# Tuning a nanobody against a DUF402 protein

The target is a DUF402 domain-containing protein from Actinomycetes, possibly just one domain of it: MTRWFRTYWDEEDIWFYFEVDADGWVNRQVELRGPDGIPIVAASLTEWQQAQAAGRLSQYEATYGLTAESPVQEWDGYEPHALTAAEFEDVWNRARRHLRSNH

The starting nanobody (VHH), numbered sequentially rather than by an antibody scheme: QVQLQESGGGLVQAGDSLRLSCAASGRTYSILVYGWFRQAPGKEREFVAGIILLGGRTHYADFVKGRFTISRDNVKNTVYLQMNSLKPEDTAVYYCAAKRSFLGTSSEELYDYWGQGTQVTVSS

A model of the two together, with the target as the first chain:
């Protein structure tokens, strides 16, 4: 079952938001930096794979970033905070609008 | 098991640039963070730069921000440290390190795997 959570990285003041499939892989990822929560990443694994197949990976990553490179069960040393699907979708939509407008 | 091997160290003049490489091999899919540390003679080892694999976010020690850049080539499974505007005080053995834990990028005690080190010497 798909699940959503966020975790905070205090060293760079970044909130990571993750959509995770049943196998533990990140399907979508948002990163917000600073007290104003400025989006810096809003990437989809599906879109990343499509960009790679189309030879446009550098452009995709420059605009939207990337998703995590390993499944969540391999991760350690973090504090997850559960989200609803709706909470994640609101953050995703805001971040995608921001990144599209600024590229 | 993860093995890390640094390369690219050497003797350079102040103001020069140098790029260090760290080749990772073994069970690397479980690594979340790669870091660079350095140790000058008679000093404690100190954090230089780190990269987390949750989107390639980076963190730098205050003394090197703006002069050094950490990056990664995930195809070659290699981490780089580009060092520009080198100063004599950058003279040290530079170590590549890796860990599974997300937080504590600058906390050397949390790193599970270490390379042998590569010497960087910057002359006046």
């Amino acid at each position: 079952m798909t699940r959503w959570f966020r975790t905070y990285w205090d060293e760079e003041d970044i909130w990571f938001y993750f959509e995770v499939d049943a196998d533990g892989w990140v399907n979508r990822q948002v990163e917000l930096r600073g007290p104003d929560g400025i989006p810096i990443v809003a990437a989809s694994l599906t879109e990343w794979q499509q960009a790679q197949a189309a030879g446009r990976l550098s452009q995709y990553e420059a605009t939207y970033g990337l998703t995590a490179e390993s499944p969540v069960q391999e991760w350690d040393g973090y504090e997850p905070h559960a989200l609803t699907a709706a909470e994640f979708e609101d953050v995703w939509n805001r971040a995608r609008r921001h990144l599209r407008s600024n590229h | 098991q993860v093995q890390l091997q640094e390369s690219g160290g050497g003797l350079v003049q102040a103001g020069d640039s140098l790029r260090l490489s760290c080749a990772a091999s073994g069970r690397t899919y479980s690594i979340l963070v790669y870091g660079w540390f350095r140790q000058a003679p008679g000093k404690e080892r100190e954090f230089v730069a780190g990269i987390i694999l949750l989107g390639g976010r980076t963190h730098y020690a205050d003394f090197v921000k703006g002069r050094f850049t950490i990056s990664r080539d995930n195809v070659k499974n290699t981490v780089y440290l580009q060092m520009n505007s080198l100063k004599p005080e950058d003279t040290a053995v530079y170590y590549c390190a890796a860990k599974r834990s997300f937080l504590g990028t600058s906390s050397e005690e949390l790193y599970d795997y270490w390379g042998q080190g590569t010497q960087v010497t910057v002359s006046s």

The target site combines aromatic strand residues (W9, F16, F18) and loop aromatics (W75, Y78) with acidic groups (E11, E12, E31, E69, D76). The binder meets it mainly through CDR2 and CDR3. All structures and outcomes here are computed predictions about the interface, not measurements.

## Step 1

What do G55S in CDR2 and T105D in CDR3 do to the starting design?

Prediction: The pair is strongly disfavored, with no reliable binding pose. Binder G55 only grazes the target, but T105 hydrogen-bonds to target E11 through backbone and side chain. Aspartate there may repel that glutamate.

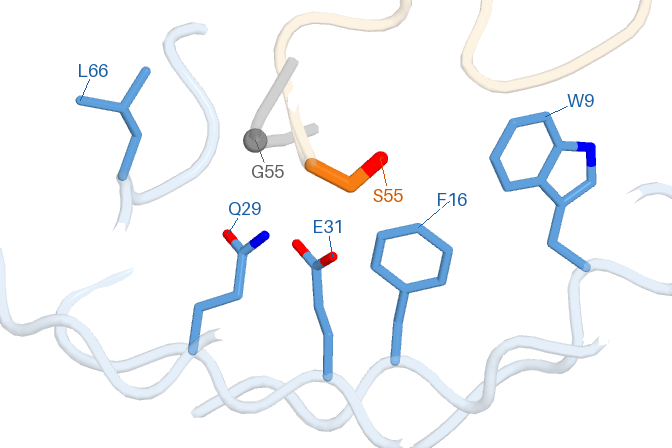
G55S near target Q29, E31 and L66, with the old side chain gray, the new one orange and target residues blue. The close-ups each come from a single predicted structure, whose polar contacts are dashed; the description keeps to bonds found in a majority of the models.

## Step 2

How does the starting design respond to L54I, F102I and G104S?

Prediction: It ranks higher, and all three carry forward. In CDR2, I54 keeps target F16 and W75 and adds A68, losing a backbone hydrogen bond to Q29. In CDR3, I102 trades target W9 and F16 for W75, retaining Y78 and its backbone bond to D76. S104 stays peripheral, and L103 loses its backbone bond to target G77. Branched side chains may fit better around target W75, though no mutation is isolated.

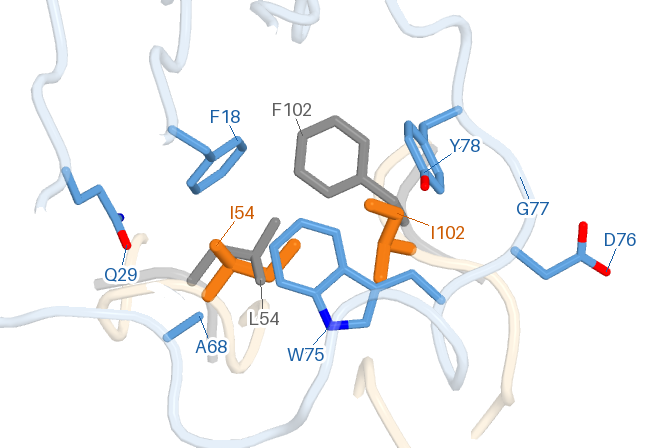
L54I and F102I with target A68, W75, D76 and Y78.

## Step 3

What happens when I52V and T105S each remove a methyl group?

Prediction: The calculation strongly disfavors them and cannot place the binder confidently. Binder I52 rests against target W9 and F16, which valine may struggle to reach. Serine keeps a hydroxyl for target E11 but may hold the loop less firmly.

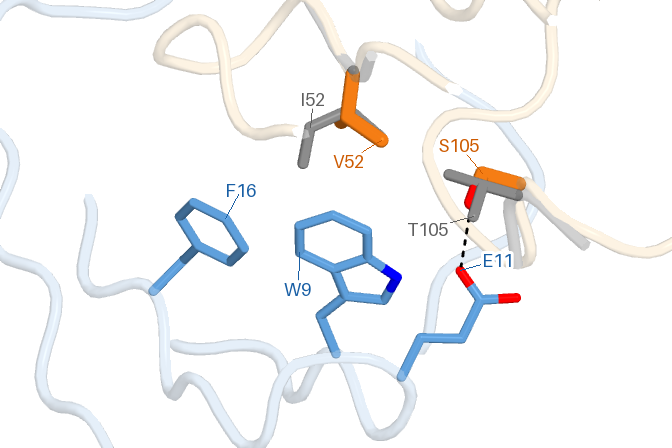
T105S and I52V with target W9, E11 and F16.

## Step 4

How do G55R and R57K fare in CDR2?

Prediction: They rank lower. R55 reaches target L66, and K57 keeps the salt bridge to target E31 but loses F16 and I40. Binder I52 also loses target F16, and I54 loses W75. Lysine preserves the charge but perhaps cannot replace arginine's broad, flat packing surface.

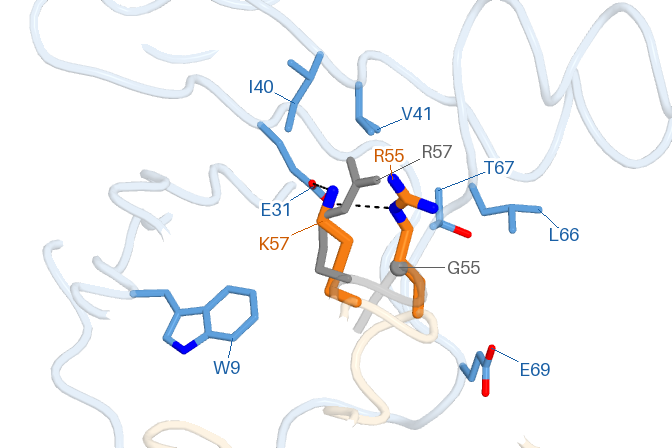
R57K and G55R with target W9, E31, I40 and L66.

## Step 5

What if I54L is combined with T105D?

Prediction: The variant ranks far lower, without a dependable pose. Binder I54 contacts target F16, A68 and W75, but leucine was accommodated there at the start. Suspicion therefore falls on aspartate beside target E11, as in step 1.

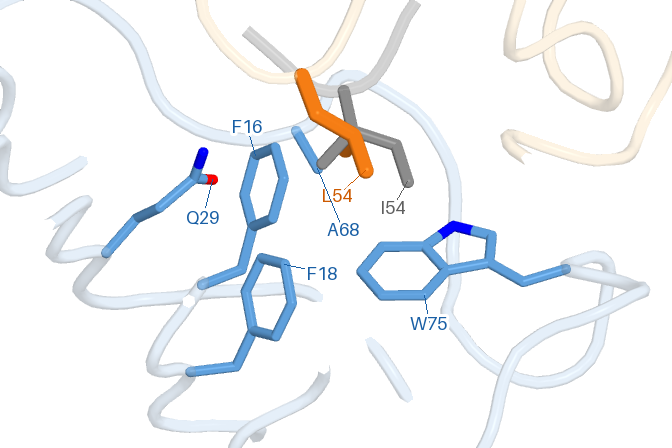
I54L with target F16, A68 and W75.

## Step 6

What follows from G55L and S101T?

Prediction: Both carry forward, as the pair is favored. L55 lies against target F16, F18 and A68, plausibly covering a hydrophobic patch that glycine left open. T101 firms up a marginal contact with target D76 and G77. Binder I54 gives up target F16 and A68 but gains a backbone hydrogen bond to E69, while I52 loses F16.

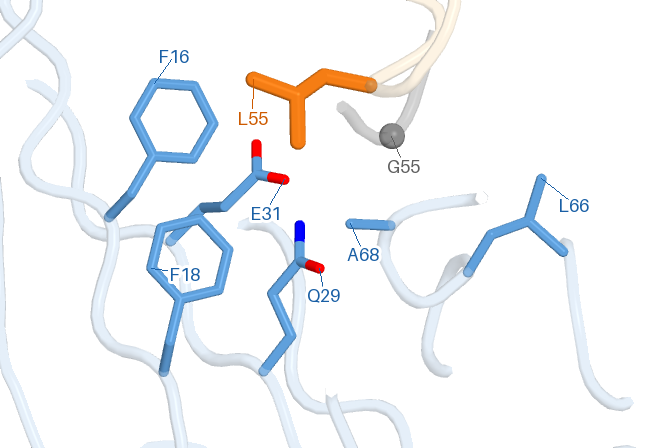
G55L with target F16, F18 and A68.

## Step 7

Where do I102T and L103Y rank against the best design so far?

Prediction: Far lower, and the pose becomes uncertain. Binder I102 sits against target W75 and Y78, and L103 against W9 and Y78. Threonine may be too polar for this aromatic surface, or tyrosine too bulky.

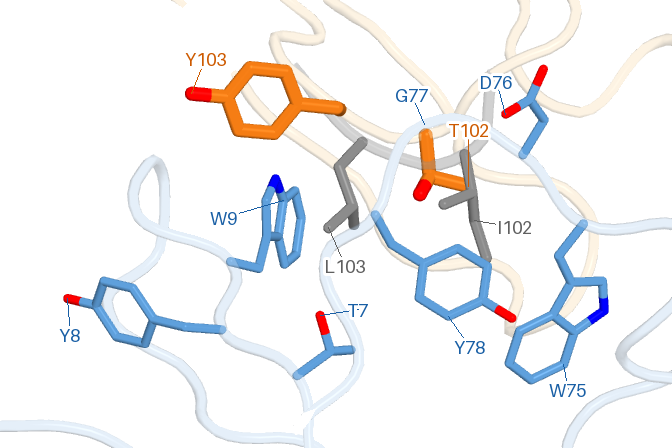
I102T and L103Y, laid onto the earlier pose, with target W9, W75 and Y78.

## Step 8

What is the effect of L32T in CDR1 with L53F and L55T in CDR2?

Prediction: The trio is heavily disfavored. T32 loses target W75, while position 53 still only brushes target E69. T55 keeps target F16 but loses F18 and A68, suggesting that a short polar residue covers this patch poorly.

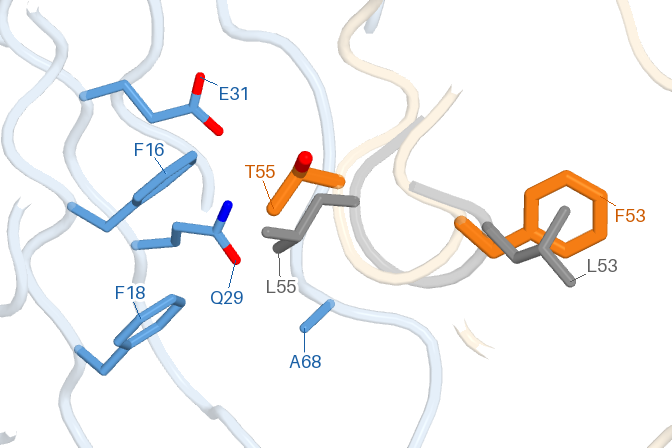
L55T and L53F with target F16, F18 and A68.

## Step 9

How do I54H, I102N and S104K compare?

Prediction: They rank much lower, yielding no trustworthy pose. Both binder isoleucines contact target W75, so polar replacements probably weaken the packing around that ring. S104 only skims target W9 and E11, and lysine's contribution is unclear.

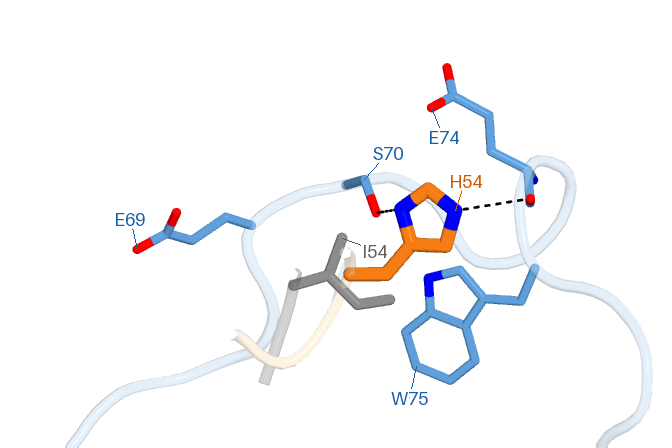
I54H with target E69, S70 and W75.

## Step 10

What comes of T101G together with I102F?

Prediction: The calculation strongly disfavors the pair. F102 keeps isoleucine's partners, target W75, Y78 and D76, whereas G101 retains only slight contact with target D76 and G77. Lost packing and a more flexible loop could be responsible, though phenylalanine may also contribute.

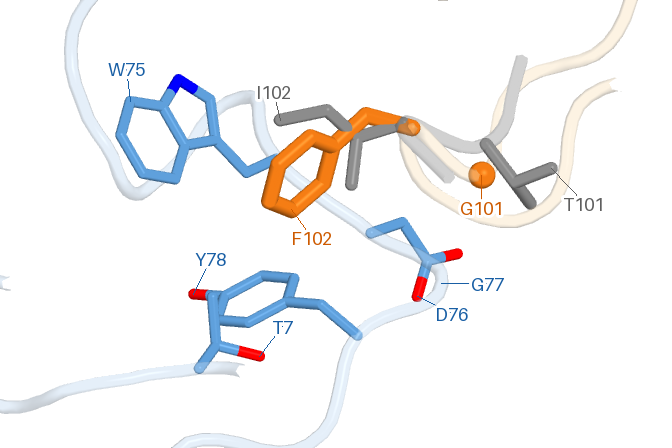
I102F and T101G with target W75, D76, G77 and Y78.

## Step 11

How are L53E and L55I received?

Prediction: The design ranks lower. E53 loses a faint contact with target E69, possibly through charge repulsion. I55 holds target F16 and A68 but misses F18, hinting that shape matters here as well as hydrophobicity.

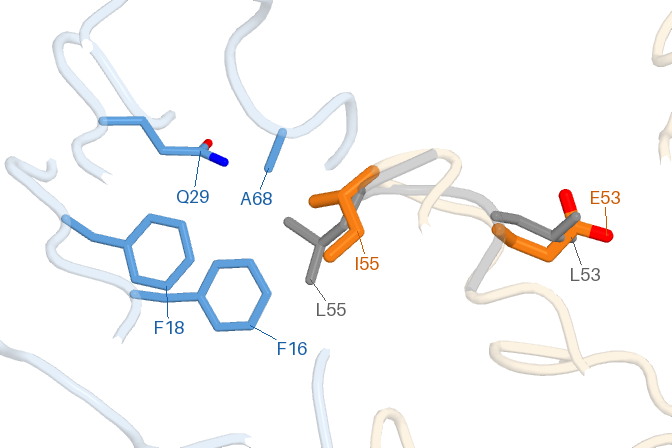
L55I and L53E with target F16, F18 and A68.

## Step 12

What about L32D in CDR1 and T58N in CDR2?

Prediction: The ranking is essentially unchanged, so the best design so far stays. D32 leaves target W75 and grazes E74, N58 remains at the fringe of target W9 and E12, and binder L55 loses target A68. Leucine at 32 appears dispensable.

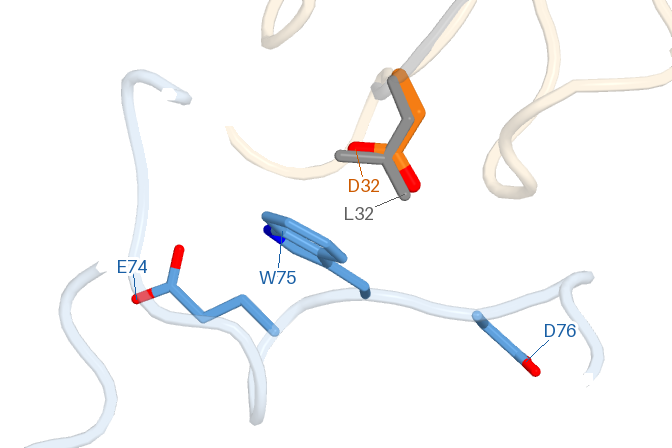
L32D with target E74, W75 and D76.

## Step 13

What do L32S and L103N do?

Prediction: They are strongly disfavored. S32 loses target W75, and N103 leaves target W9 and Y78, just brushing D76 and G77. A new salt bridge (binder R100 to target D76) and hydrogen bond (binder S104 to target E11) do not compensate. Given step 12, lost hydrophobic contact at 103 is the likelier cause.

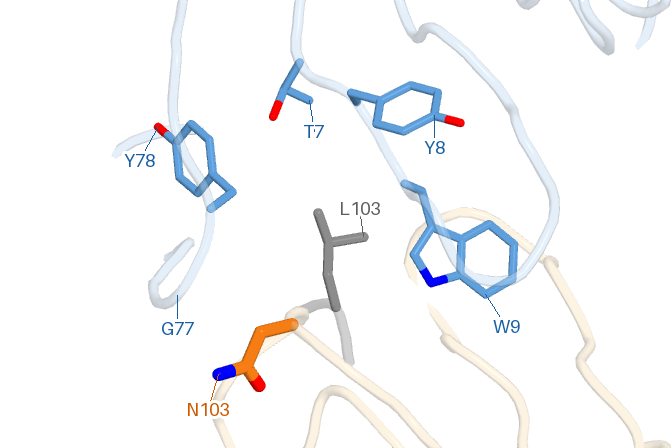
L103N with target W9, G77 and Y78.

## Step 14

Where does I54Y with L103E land?

Prediction: It ranks far lower, with no credible pose. Tyrosine may crowd the spot where binder I54 meets target W75 and E69. Glutamate puts a charge where L103 meets the target's W9 and Y78 rings, probably a costly exchange.

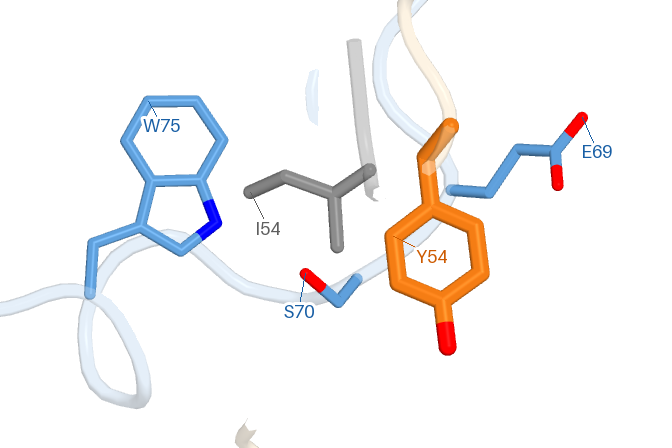
I54Y with target E69, S70 and W75.

## Step 15

What results from I54L alongside T105Y?

Prediction: The pair is sharply disfavored, and the binder's placement is unresolved. Leucine could disturb I54's backbone bond to target E69, while tyrosine is probably too long to reproduce T105's hydrogen bonds to target E11.

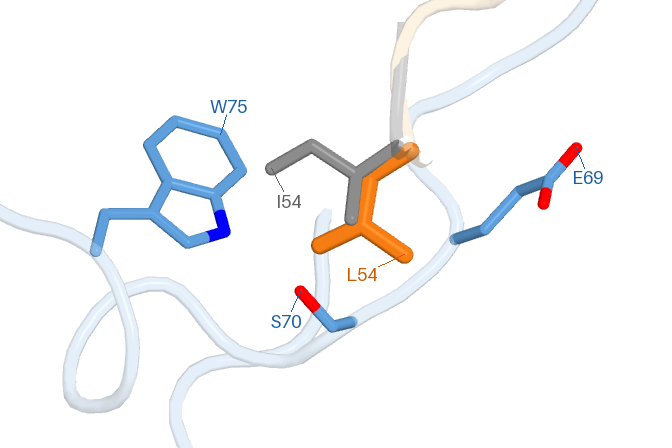
I54L, laid onto the earlier pose, with target E69, S70 and W75.

## Step 16

How does CDR2 respond to R57N and H59G?

Prediction: The variant ranks much lower and has no convincing pose. Binder R57 forms a salt bridge with target E31 and contacts W9 and F16. H59 touches target W9 and E11 and hydrogen-bonds to E12. The smaller replacements likely forfeit both packing and polar pairing.

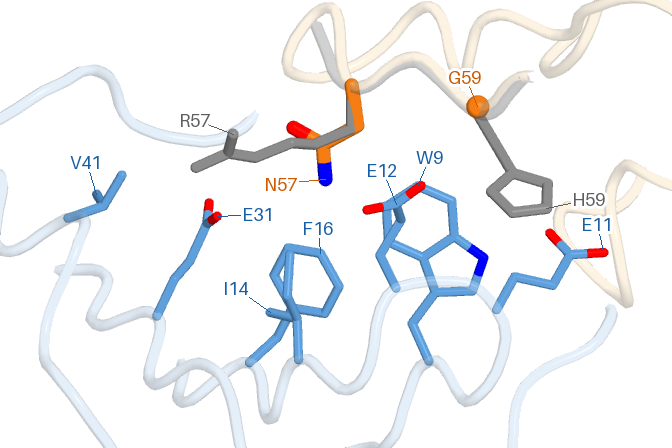
R57N and H59G, laid onto the earlier pose, with target W9, E12, F16 and E31.

## Step 17

What is the outcome of L32P in CDR1 and S106T in CDR3?

Prediction: The calculation favors them, and both carry forward. P32 loses target W75, while T106 keeps serine's backbone and side-chain hydrogen bonds to target E11. The contacts do not explain the gain, though either residue might stiffen its loop.

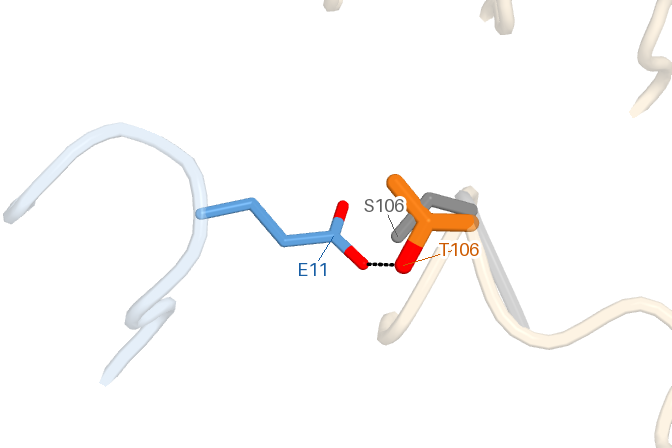
S106T with target E11.

## Step 18

How do K99L, T101S and T105Y fare in CDR3?

Prediction: They rank far lower, leaving the pose in doubt. Binder K99 has no persistent target contact. Serine may loosen T101's hold on target D76 and G77, and tyrosine again replaces the threonine bonded to target E11.

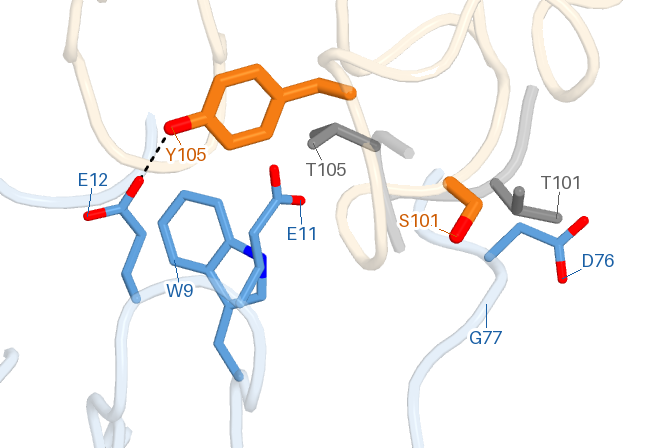
T105Y and T101S with target E11, D76 and G77.

## What the predictions favor

The best design comes from step 17 and carries L32P, L54I, G55L, S101T, F102I, G104S and S106T. It ranks far above the start, with a confidently predicted interface.

Its sequence: QVQLQESGGGLVQAGDSLRLSCAASGRTYSIPVYGWFRQAPGKEREFVAGIILILGRTHYADFVKGRFTISRDNVKNTVYLQMNSLKPEDTAVYYCAAKRTILSTTSEELYDYWGQGTQVTVSS

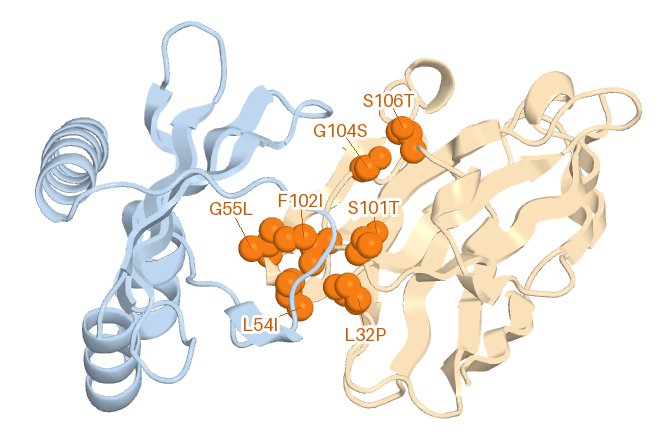
The final complex, with the target pale blue, the binder pale orange and side chains that differ from the start as orange spheres.

Because mutations come in groups, preferences at individual positions are inferences. The predictions favor aliphatic binder side chains against the target's aromatics: I52 on W9, I54 and I102 around W75, L55 on F16 and F18, and L103 against W9 and Y78.

They also favor polar partners for the target's acids: binder R57 for E31, H59 for E12, framework R72 for E69, and T105 and T106 for E11. Binder T101 rests against target D76 and G77, while the backbones of I54 and I102 bond to target E69 and D76. Binder position 32 seems not to need a target contact.

The changes to avoid are polar or bulky replacements at binder positions 54, 55, 102 and 103, shorter side chains at 52, 57, 59 and 101, and replacing T105, since every variant that does so loses a reliable predicted pose.